The starting design is a 90-residue minibinder modelled against a DUF1795 domain-containing protein from an unclassified Pseudanabaena. All structures and binding effects described here are computed, and none is measured.

Target sequence: MKADNLQTYSYKSGLFELNIPEGWTPTDNSKTGEAIVLWFDPTKNALITVDIFNAPEGFDNNKMIELLKNFLKNTFGTKPGFFMEDPITQSDGSVQIVWGYLETIDGATDRIQGNSFIETVGNKVSLLTTGVLDQQFDNLREPMTRVINSYKVNASVPLP

Starting binder sequence: MTSFEILLSGFEEFVEAYAEGDAEELRETLAEIEELREFLDEEDREFLDEFTAIAEELDFDDPREDEEDDESLQAFLWRYLLRKAVEEAQ

Predicted complex (target, then binder):
């Protein structure tokens, strides 16, 4: 799979777009009020997810960061070697958390390296996540950066 | 142990058993999850209904043939965990 060949994915309603590696098929798990799409790498080395939902009432930057921390802890907190780095506020106001954990398969230890970006856009919250196996990090770092940089949310488009 | 923790553990066991292709474990885990239904609040019952609908479409005797089914289970679990994180941030 050539991860450095990207194609634009446009969500059906126009709510968001991003560039996705060629050959990755979206798994659209959207429900009323919630856009959720996942891309699983066919070679099992990476994943990308997009989650967009309405901002809860009284939602501020601190609650946004707490939401992401809770999600990562609930999802990965019991994994061996789980870590989260301190949140990093980006120049556009989004917040990045780098995370990871160790997975042992048949006596071999693999590391997952993750990046999650959360932001509030209008009345919506957007969560973009990439995860990459450590042994593929050098090959996938640049393509995943291009995915992240291509991500656009049109907050004026209604959720499903 | 909260209902969230118990139900999450059940969902995770099922997803793992499906990835491993263990048909007996799949049947046992699903039955155990269904026994939780009467103790769940409305929101968790709705998630359990969705989970059950996904599980009913699976072939327990040959679960490893369809990557789309495994991806559907993973997507479900991701959405459940996200919804709970939103609630915890309130």

The binder sits mainly on its fourth helix, which lies against both strands and helices of the target. Along that helix, Trp78, Leu81 and Leu82 meet a largely hydrophobic surface around target Phe71. Nearer the edges, binder Glu50, Glu67 and Arg83 form salt bridges with target Lys31, Lys44 and Glu34, respectively. Each trial edits the best design so far, called the parent.

## Trial 1: Glu50His and Gln90Phe

Glu50His with Gln90Phe is strongly disfavored by the calculation. In the binder's third helix, His50 still touches target Lys31 but gives up the salt bridge. At the C-terminus, Phe90 keeps the contact with target Pro56 and adds Phe59 and Lys63. The lost charge pair may outweigh this extra packing, although the edits are not tested separately.

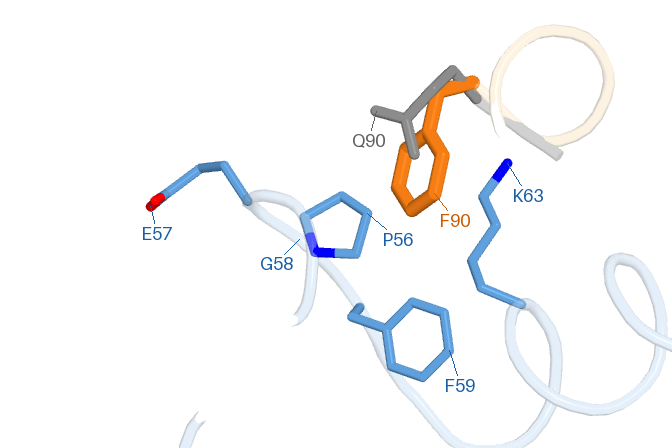
Gln90Phe near target Pro56, Phe59 and Lys63, with the old side chain gray, the new one orange and target residues blue. Here and below, any dashes link polar atoms that lie close in one sampled model; the text counts only contacts that most of the models share.

## Trial 2: Gln74Trp and Ala85Leu

Predicted affinity decreases sharply with Gln74Trp and Ala85Leu. In the parent's fourth helix, Gln74 rests on target Phe40, and Ala85 lies against target Asn70 and Phe71. The variant has no reliable placement on the target. Both edits add bulk, so crowding at either site is a plausible cause.

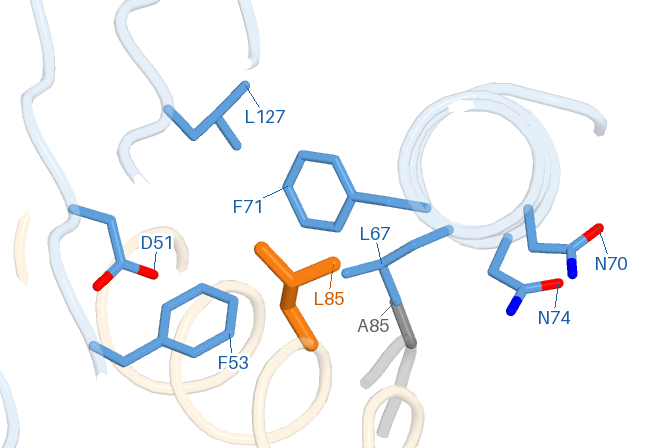
Ala85Leu beside target Leu67, Asn70 and Phe71.

## Trial 3: Glu50Arg and Glu71Val

Together, Glu50Arg and Glu71Val are predicted to be severely damaging, and the binding geometry becomes uncertain. Arg50 brings a positive charge where glutamate paired with target Lys31. Val71 cannot make the parent's side-chain hydrogen bond to target Thr27. Either change could contribute.

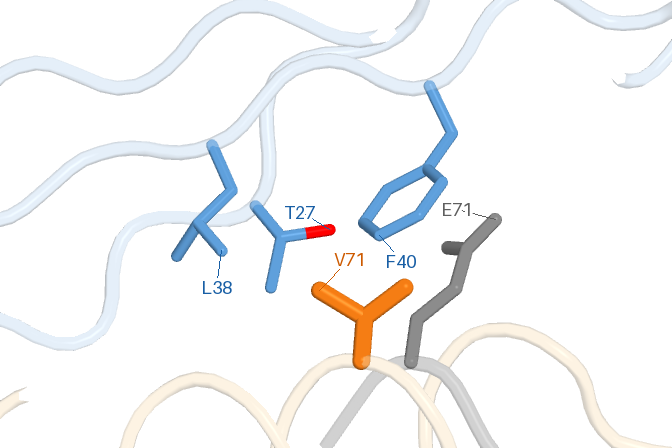
Glu71Val with target Thr27, Leu38 and Phe40.

## Trial 4: Arg79Met

The Arg79Met variant is expected to be a much weaker binder. Arg79, in the fourth helix, hydrogen-bonds to target Asn29 and lies along Lys31, Glu34 and Ile36. Methionine removes the like-charge approach to target Lys31, yet no dependable complex emerges. This suggests that arginine's polar tip contributes more than its repulsion costs.

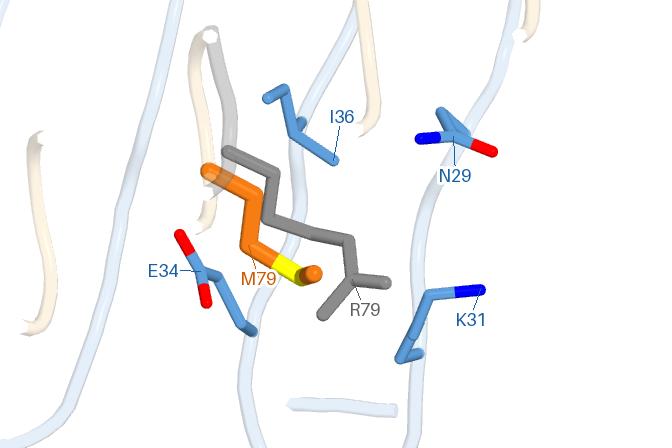
Arg79Met among target Asn29, Lys31, Glu34 and Ile36.

## Trial 5: Glu71Gln and Ala75Glu

The combination of Glu71Gln and Ala75Glu is inferior by the score. The binder shifts: Gln71 leaves target Thr27 and Phe40 and only grazes Lys44, while Glu75 meets target Phe40 in place of Asn29 and Leu38. The salt bridges to target Lys31 and Lys44 disappear, as does binder Trp78's hydrogen bond to target Asp51. Glutamate may be too large for the space alanine occupied.

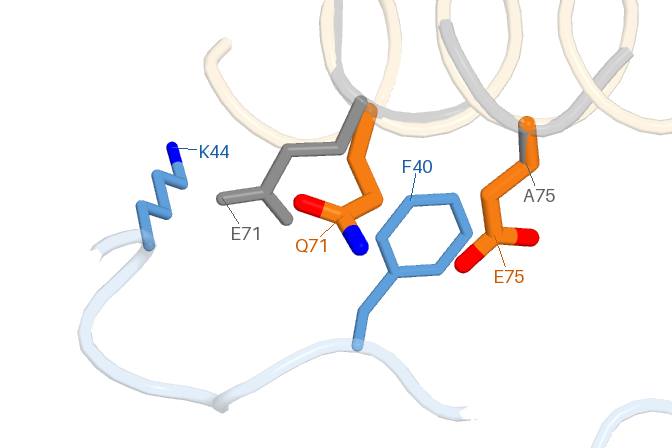
Ala75Glu and Glu71Gln near target Phe40 and Lys44, with the old binder laid onto the new pose.

## Trial 6: Ala75Arg and Phe76Asn

The calculation heavily disfavors Ala75Arg with Phe76Asn and cannot place the variant with confidence. Binder Ala75 fits against target Asn29 and Leu38, whereas binder Phe76 only brushes Asn29. A bulky residue at 75 may again be hard to accommodate, but losing the aromatic ring could also unsettle the binder's own fold.

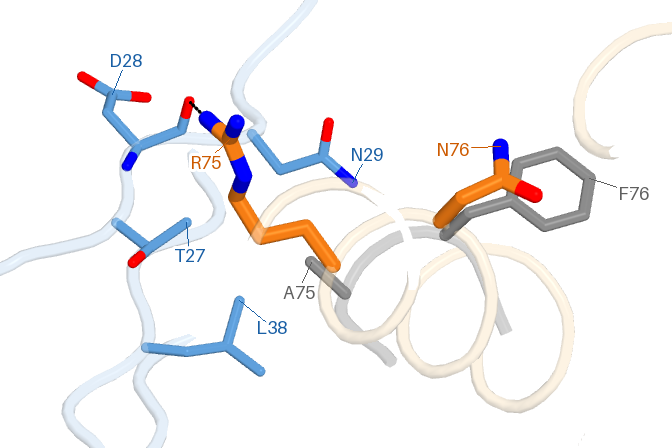
Ala75Arg and Phe76Asn beside target Thr27, Asn29 and Leu38.

## Trial 7: Ala89Val

Ala89Val is predicted to be tolerated, leaving the outcome essentially level with the parent. Near the end of the fourth helix, valine retains the contact with target Leu67 and also reaches Glu66. There appears to be room for a branched side chain, but the added contact brings no clear benefit and the edit is not kept.

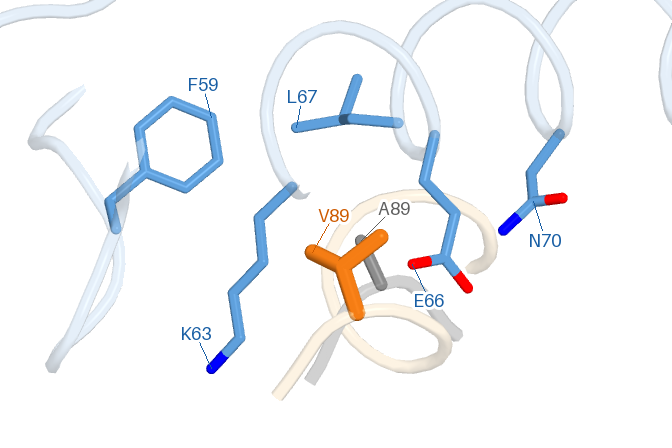
Ala89Val next to target Glu66 and Leu67.

## Trial 8: Asp62Glu and Glu71Asp

Predicted affinity increases with Asp62Glu and Glu71Asp, and this variant becomes the parent. Binder residue 62 lies in a loop and makes no lasting target contact in either form. The shorter Asp71 stays against target Phe40 but loses the hydrogen bond to Thr27. Both edits preserve charge; the contacts neither explain the gain nor show which edit is responsible.

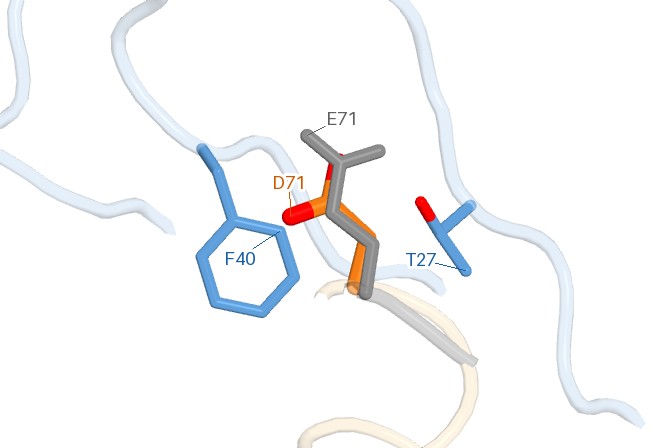
Glu71Asp with target Thr27 and Phe40.

## Trial 9: Arg79Glu

Arg79Glu is far inferior to the parent by the score. Glutamate keeps the packing on target Lys31 and Ile36 and even forms a salt bridge with Lys31. However, it loses the hydrogen bond to target Asn29 and puts a negative charge near Glu34. With acidic and basic target residues so close together, satisfying one apparently does not suffice.

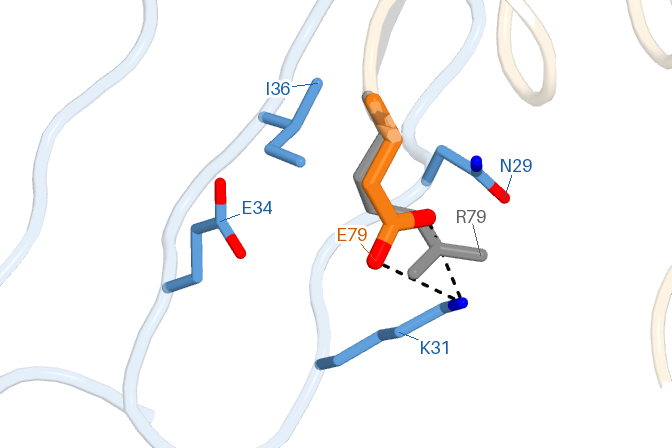
Arg79Glu among target Asn29, Lys31, Glu34 and Ile36.

## Trial 10: Trp78Thr

Trp78Thr causes a large decrease in predicted affinity. The tryptophan packs against target Leu38, Thr49, Phe71, Phe76 and Thr129 and hydrogen-bonds to Asp51. Threonine reaches only target Ile36 and Phe71. New polar contacts elsewhere, including a salt bridge from binder Arg79 to target Glu34, seem unable to compensate for the vacated pocket.

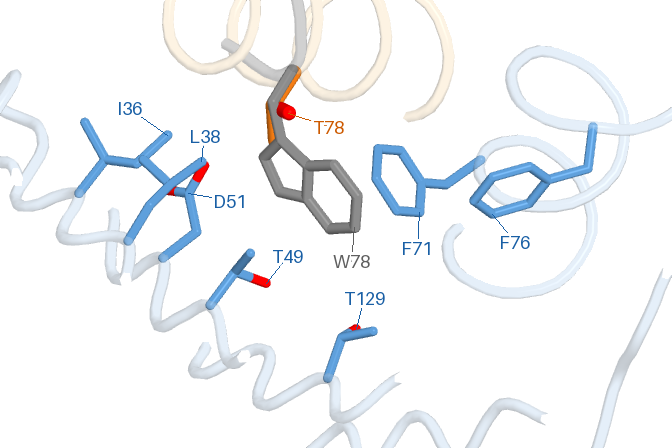
Trp78Thr amid target Leu38, Thr49, Asp51, Phe71, Phe76 and Thr129.

## Trial 11: Leu81Val and Leu82Met

Leu81Val with Leu82Met is about neutral in the calculation and is not carried forward. Val81 keeps target Phe71 and Asn74 but no longer reaches Thr75. Met82 keeps target Phe53 and Phe71 and exchanges Asp51 for Leu67. Although binder Trp78 also loses some packing, both new residues remain hydrophobic, which may be why the pair is accommodated.

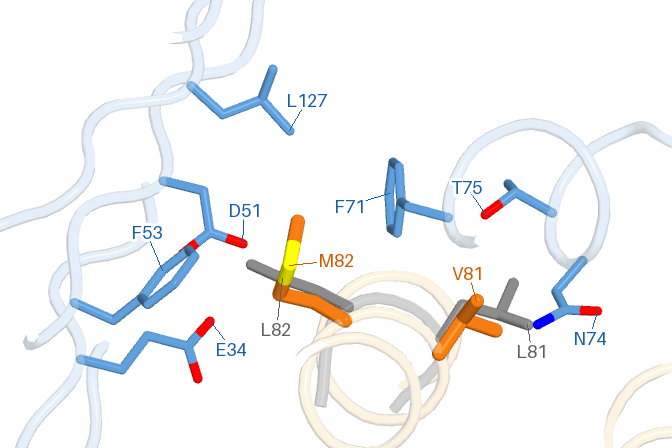
Leu82Met and Leu81Val against target Phe53, Phe71, Asn74 and Thr75.

## Trial 12: Gln74Lys and Leu81Asn

With Gln74Lys and Leu81Asn, the design is expected to be a weaker binder. Lys74 still rests on target Phe40. Asn81 retains leucine's neighbors, target Phe71, Asn74 and Thr75, and gains a hydrogen bond involving backbone with Asn74. Burying a polar amide beside an aromatic ring may be costly, though the lysine could share responsibility.

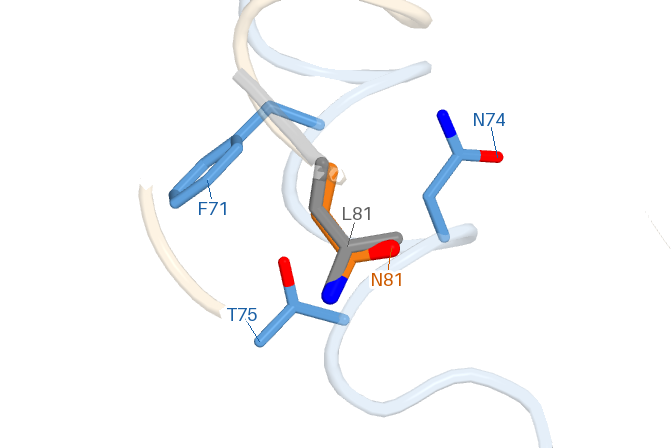
Leu81Asn beside target Phe71, Asn74 and Thr75.

## Trial 13: Arg79Lys and Glu88His

Arg79Lys and Glu88His are together predicted to be highly damaging, and no trustworthy pose results. Lysine preserves the charge at binder position 79 but has less reach and a different geometry for hydrogen bonding to target Asn29. His88 replaces a glutamate that hydrogen-bonds to target Asn74. Their separate effects are unresolved.

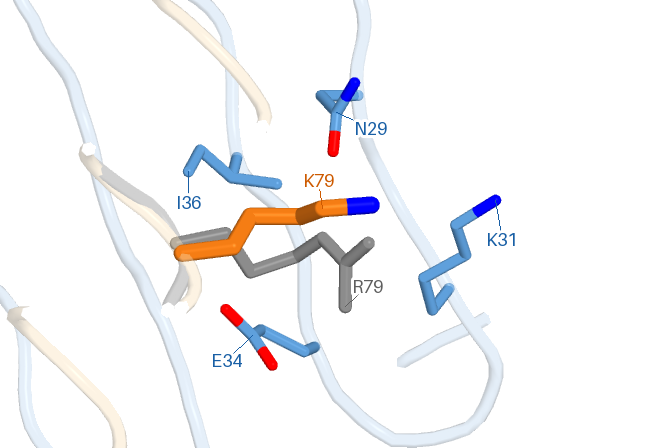
Arg79Lys near target Asn29, Lys31, Glu34 and Ile36, with the variant laid onto the earlier design's pose.

## Trial 14: Ala75Thr and Arg79Asn

Ala75Thr paired with Arg79Asn scores as markedly inferior, with the binder's position left in doubt. Threonine adds a branch where alanine meets target Asn29 and Leu38. Asparagine can hydrogen-bond, but it is uncharged and probably too short to reproduce arginine's span across target Asn29, Lys31 and Ile36.

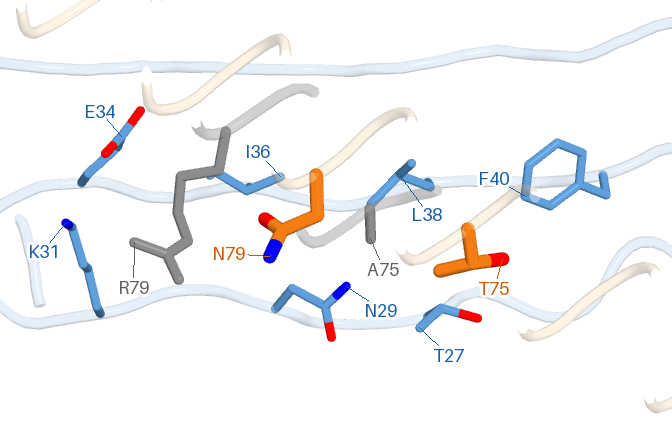
Arg79Asn and Ala75Thr near target Asn29, Lys31, Ile36 and Leu38.

## Trial 15: Glu50Val and Arg79Lys

Predicted affinity decreases steeply with Glu50Val and Arg79Lys. No convincing bound arrangement is found. Valine removes the acidic partner of target Lys31, while binder Lys79 would keep a positive charge beside it. Uncompensated repulsion is one possible explanation, and the loss of arginine's particular shape is another.

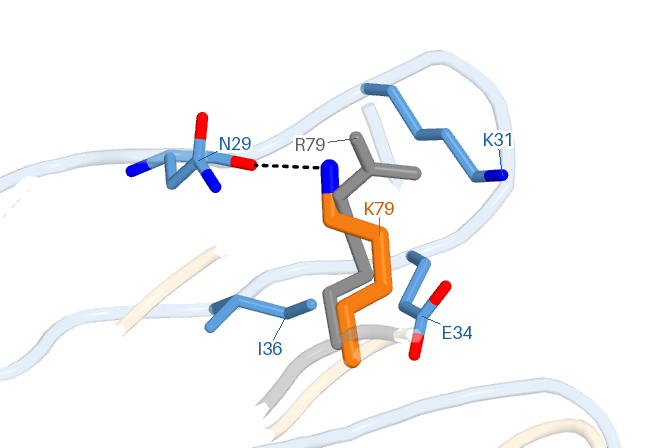
Arg79Lys with target Asn29, Lys31, Glu34 and Ile36.

## Trial 16: Phe4His and Leu81Asn

Phe4His with Leu81Asn is disfavored by the calculation. In the first helix, His4 loses phenylalanine's contact with target Asn74, while Asn81 still meets target Phe71, Asn74 and Thr75. The hydrogen bonds from binder Trp78 to target Asp51 and from binder Arg79 to target Asn29 also disappear. A second setback with Asn81 suggests a preference for hydrophobic residues there, without isolating it.

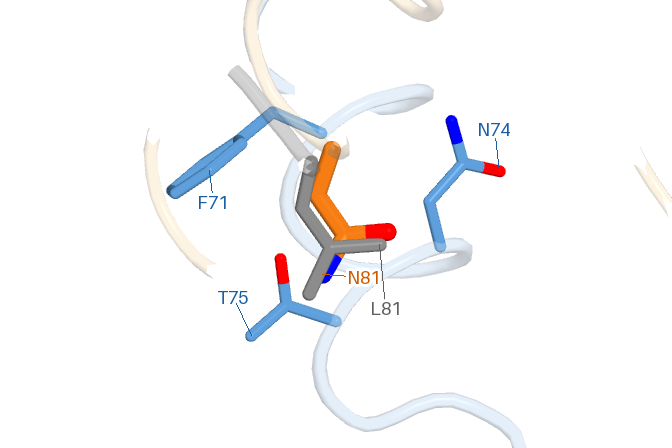
Leu81Asn against target Phe71, Asn74 and Thr75.

## Trial 17: Trp78Ala

Trp78Ala is expected to yield a far weaker binder, and the complex cannot be modelled reliably. A methyl group can neither fill the space between target Leu38, Phe71 and Phe76 nor donate a hydrogen bond to Asp51. Taken with the threonine result, this points to tryptophan as a central anchor.

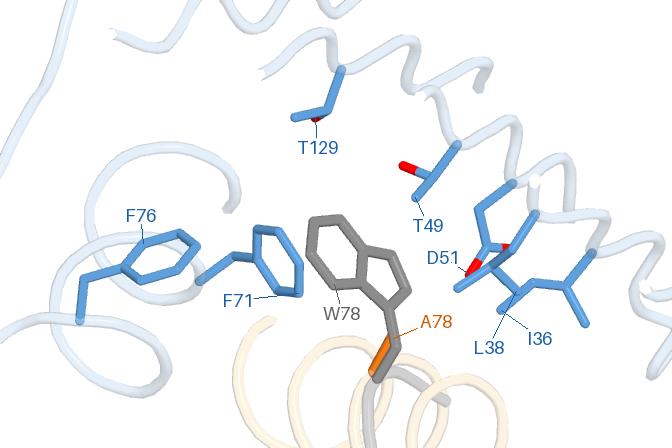
Trp78Ala amid target Leu38, Thr49, Asp51, Phe71, Phe76 and Thr129.

## Trial 18: Glu88Ala

Glu88Ala is predicted to be advantageous and is retained. Late in the fourth helix, alanine gives up glutamate's hydrogen bond to target Asn74 and makes no persistent target contact. The contacts do not account for the gain. Alanine's high helix propensity, or a lower cost of shedding water on binding, may contribute.

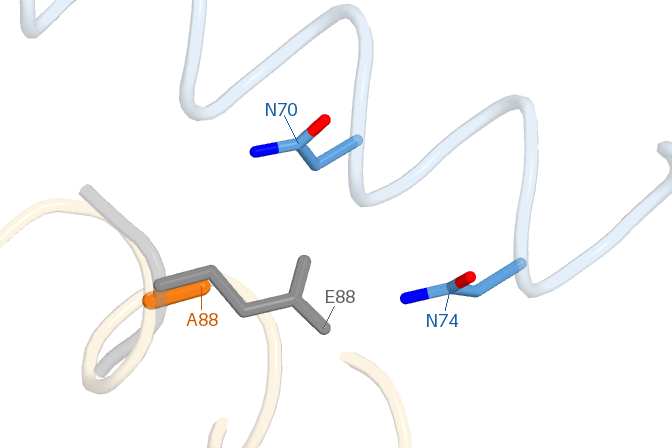
Glu88Ala near target Asn70 and Asn74.

## The resulting design

The best design overall carries Asp62Glu, Glu71Asp and Glu88Ala. It is superior to the starting design by the score, and its interface is predicted with confidence.

Final binder sequence: MTSFEILLSGFEEFVEAYAEGDAEELRETLAEIEELREFLDEEDREFLDEFTAIAEELDFDEPREDEEDDDSLQAFLWRYLLRKAVEAAQ

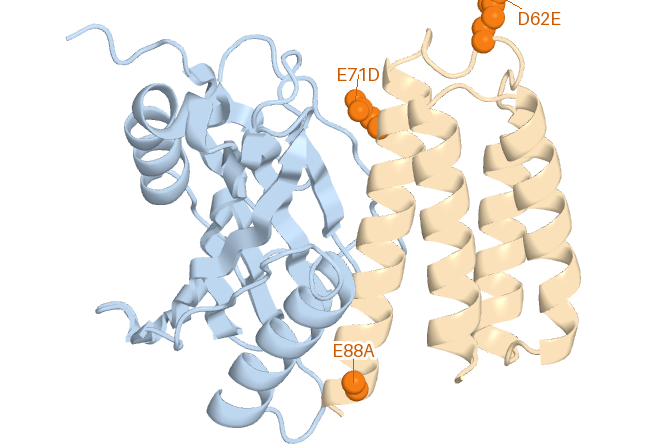
The final complex, with the target pale blue, the binder pale orange and side chains that differ from the start as orange spheres.

## What the target wants from a binder

The predictions favor a helix anchored by Trp78, whose large ring packs around target Leu38 and Phe71 and donates a hydrogen bond to Asp51. They also favor Arg79, with its long reach and hydrogen bond to target Asn29. Small residues at 78, and methionine or glutamate at 79, are strongly disfavored as single edits.

Evidence from paired edits is less direct. It supports hydrophobic residues at binder positions 81 and 82 against target Phe71, small ones at 75 and 85, and glutamate at 50 opposite target Lys31. Aspartate at 71 with glutamate at 62 is favored as a pair. Toward the end of the helix, alanine is preferred to glutamate at 88, and alanine or valine serves at 89.

The predictions argue against adding bulk where the helix lies close to the target, placing a polar residue at 81, or trading an established charge pair for more surface contact. An extra hydrogen bond or salt bridge is not in itself a sign of stronger predicted binding.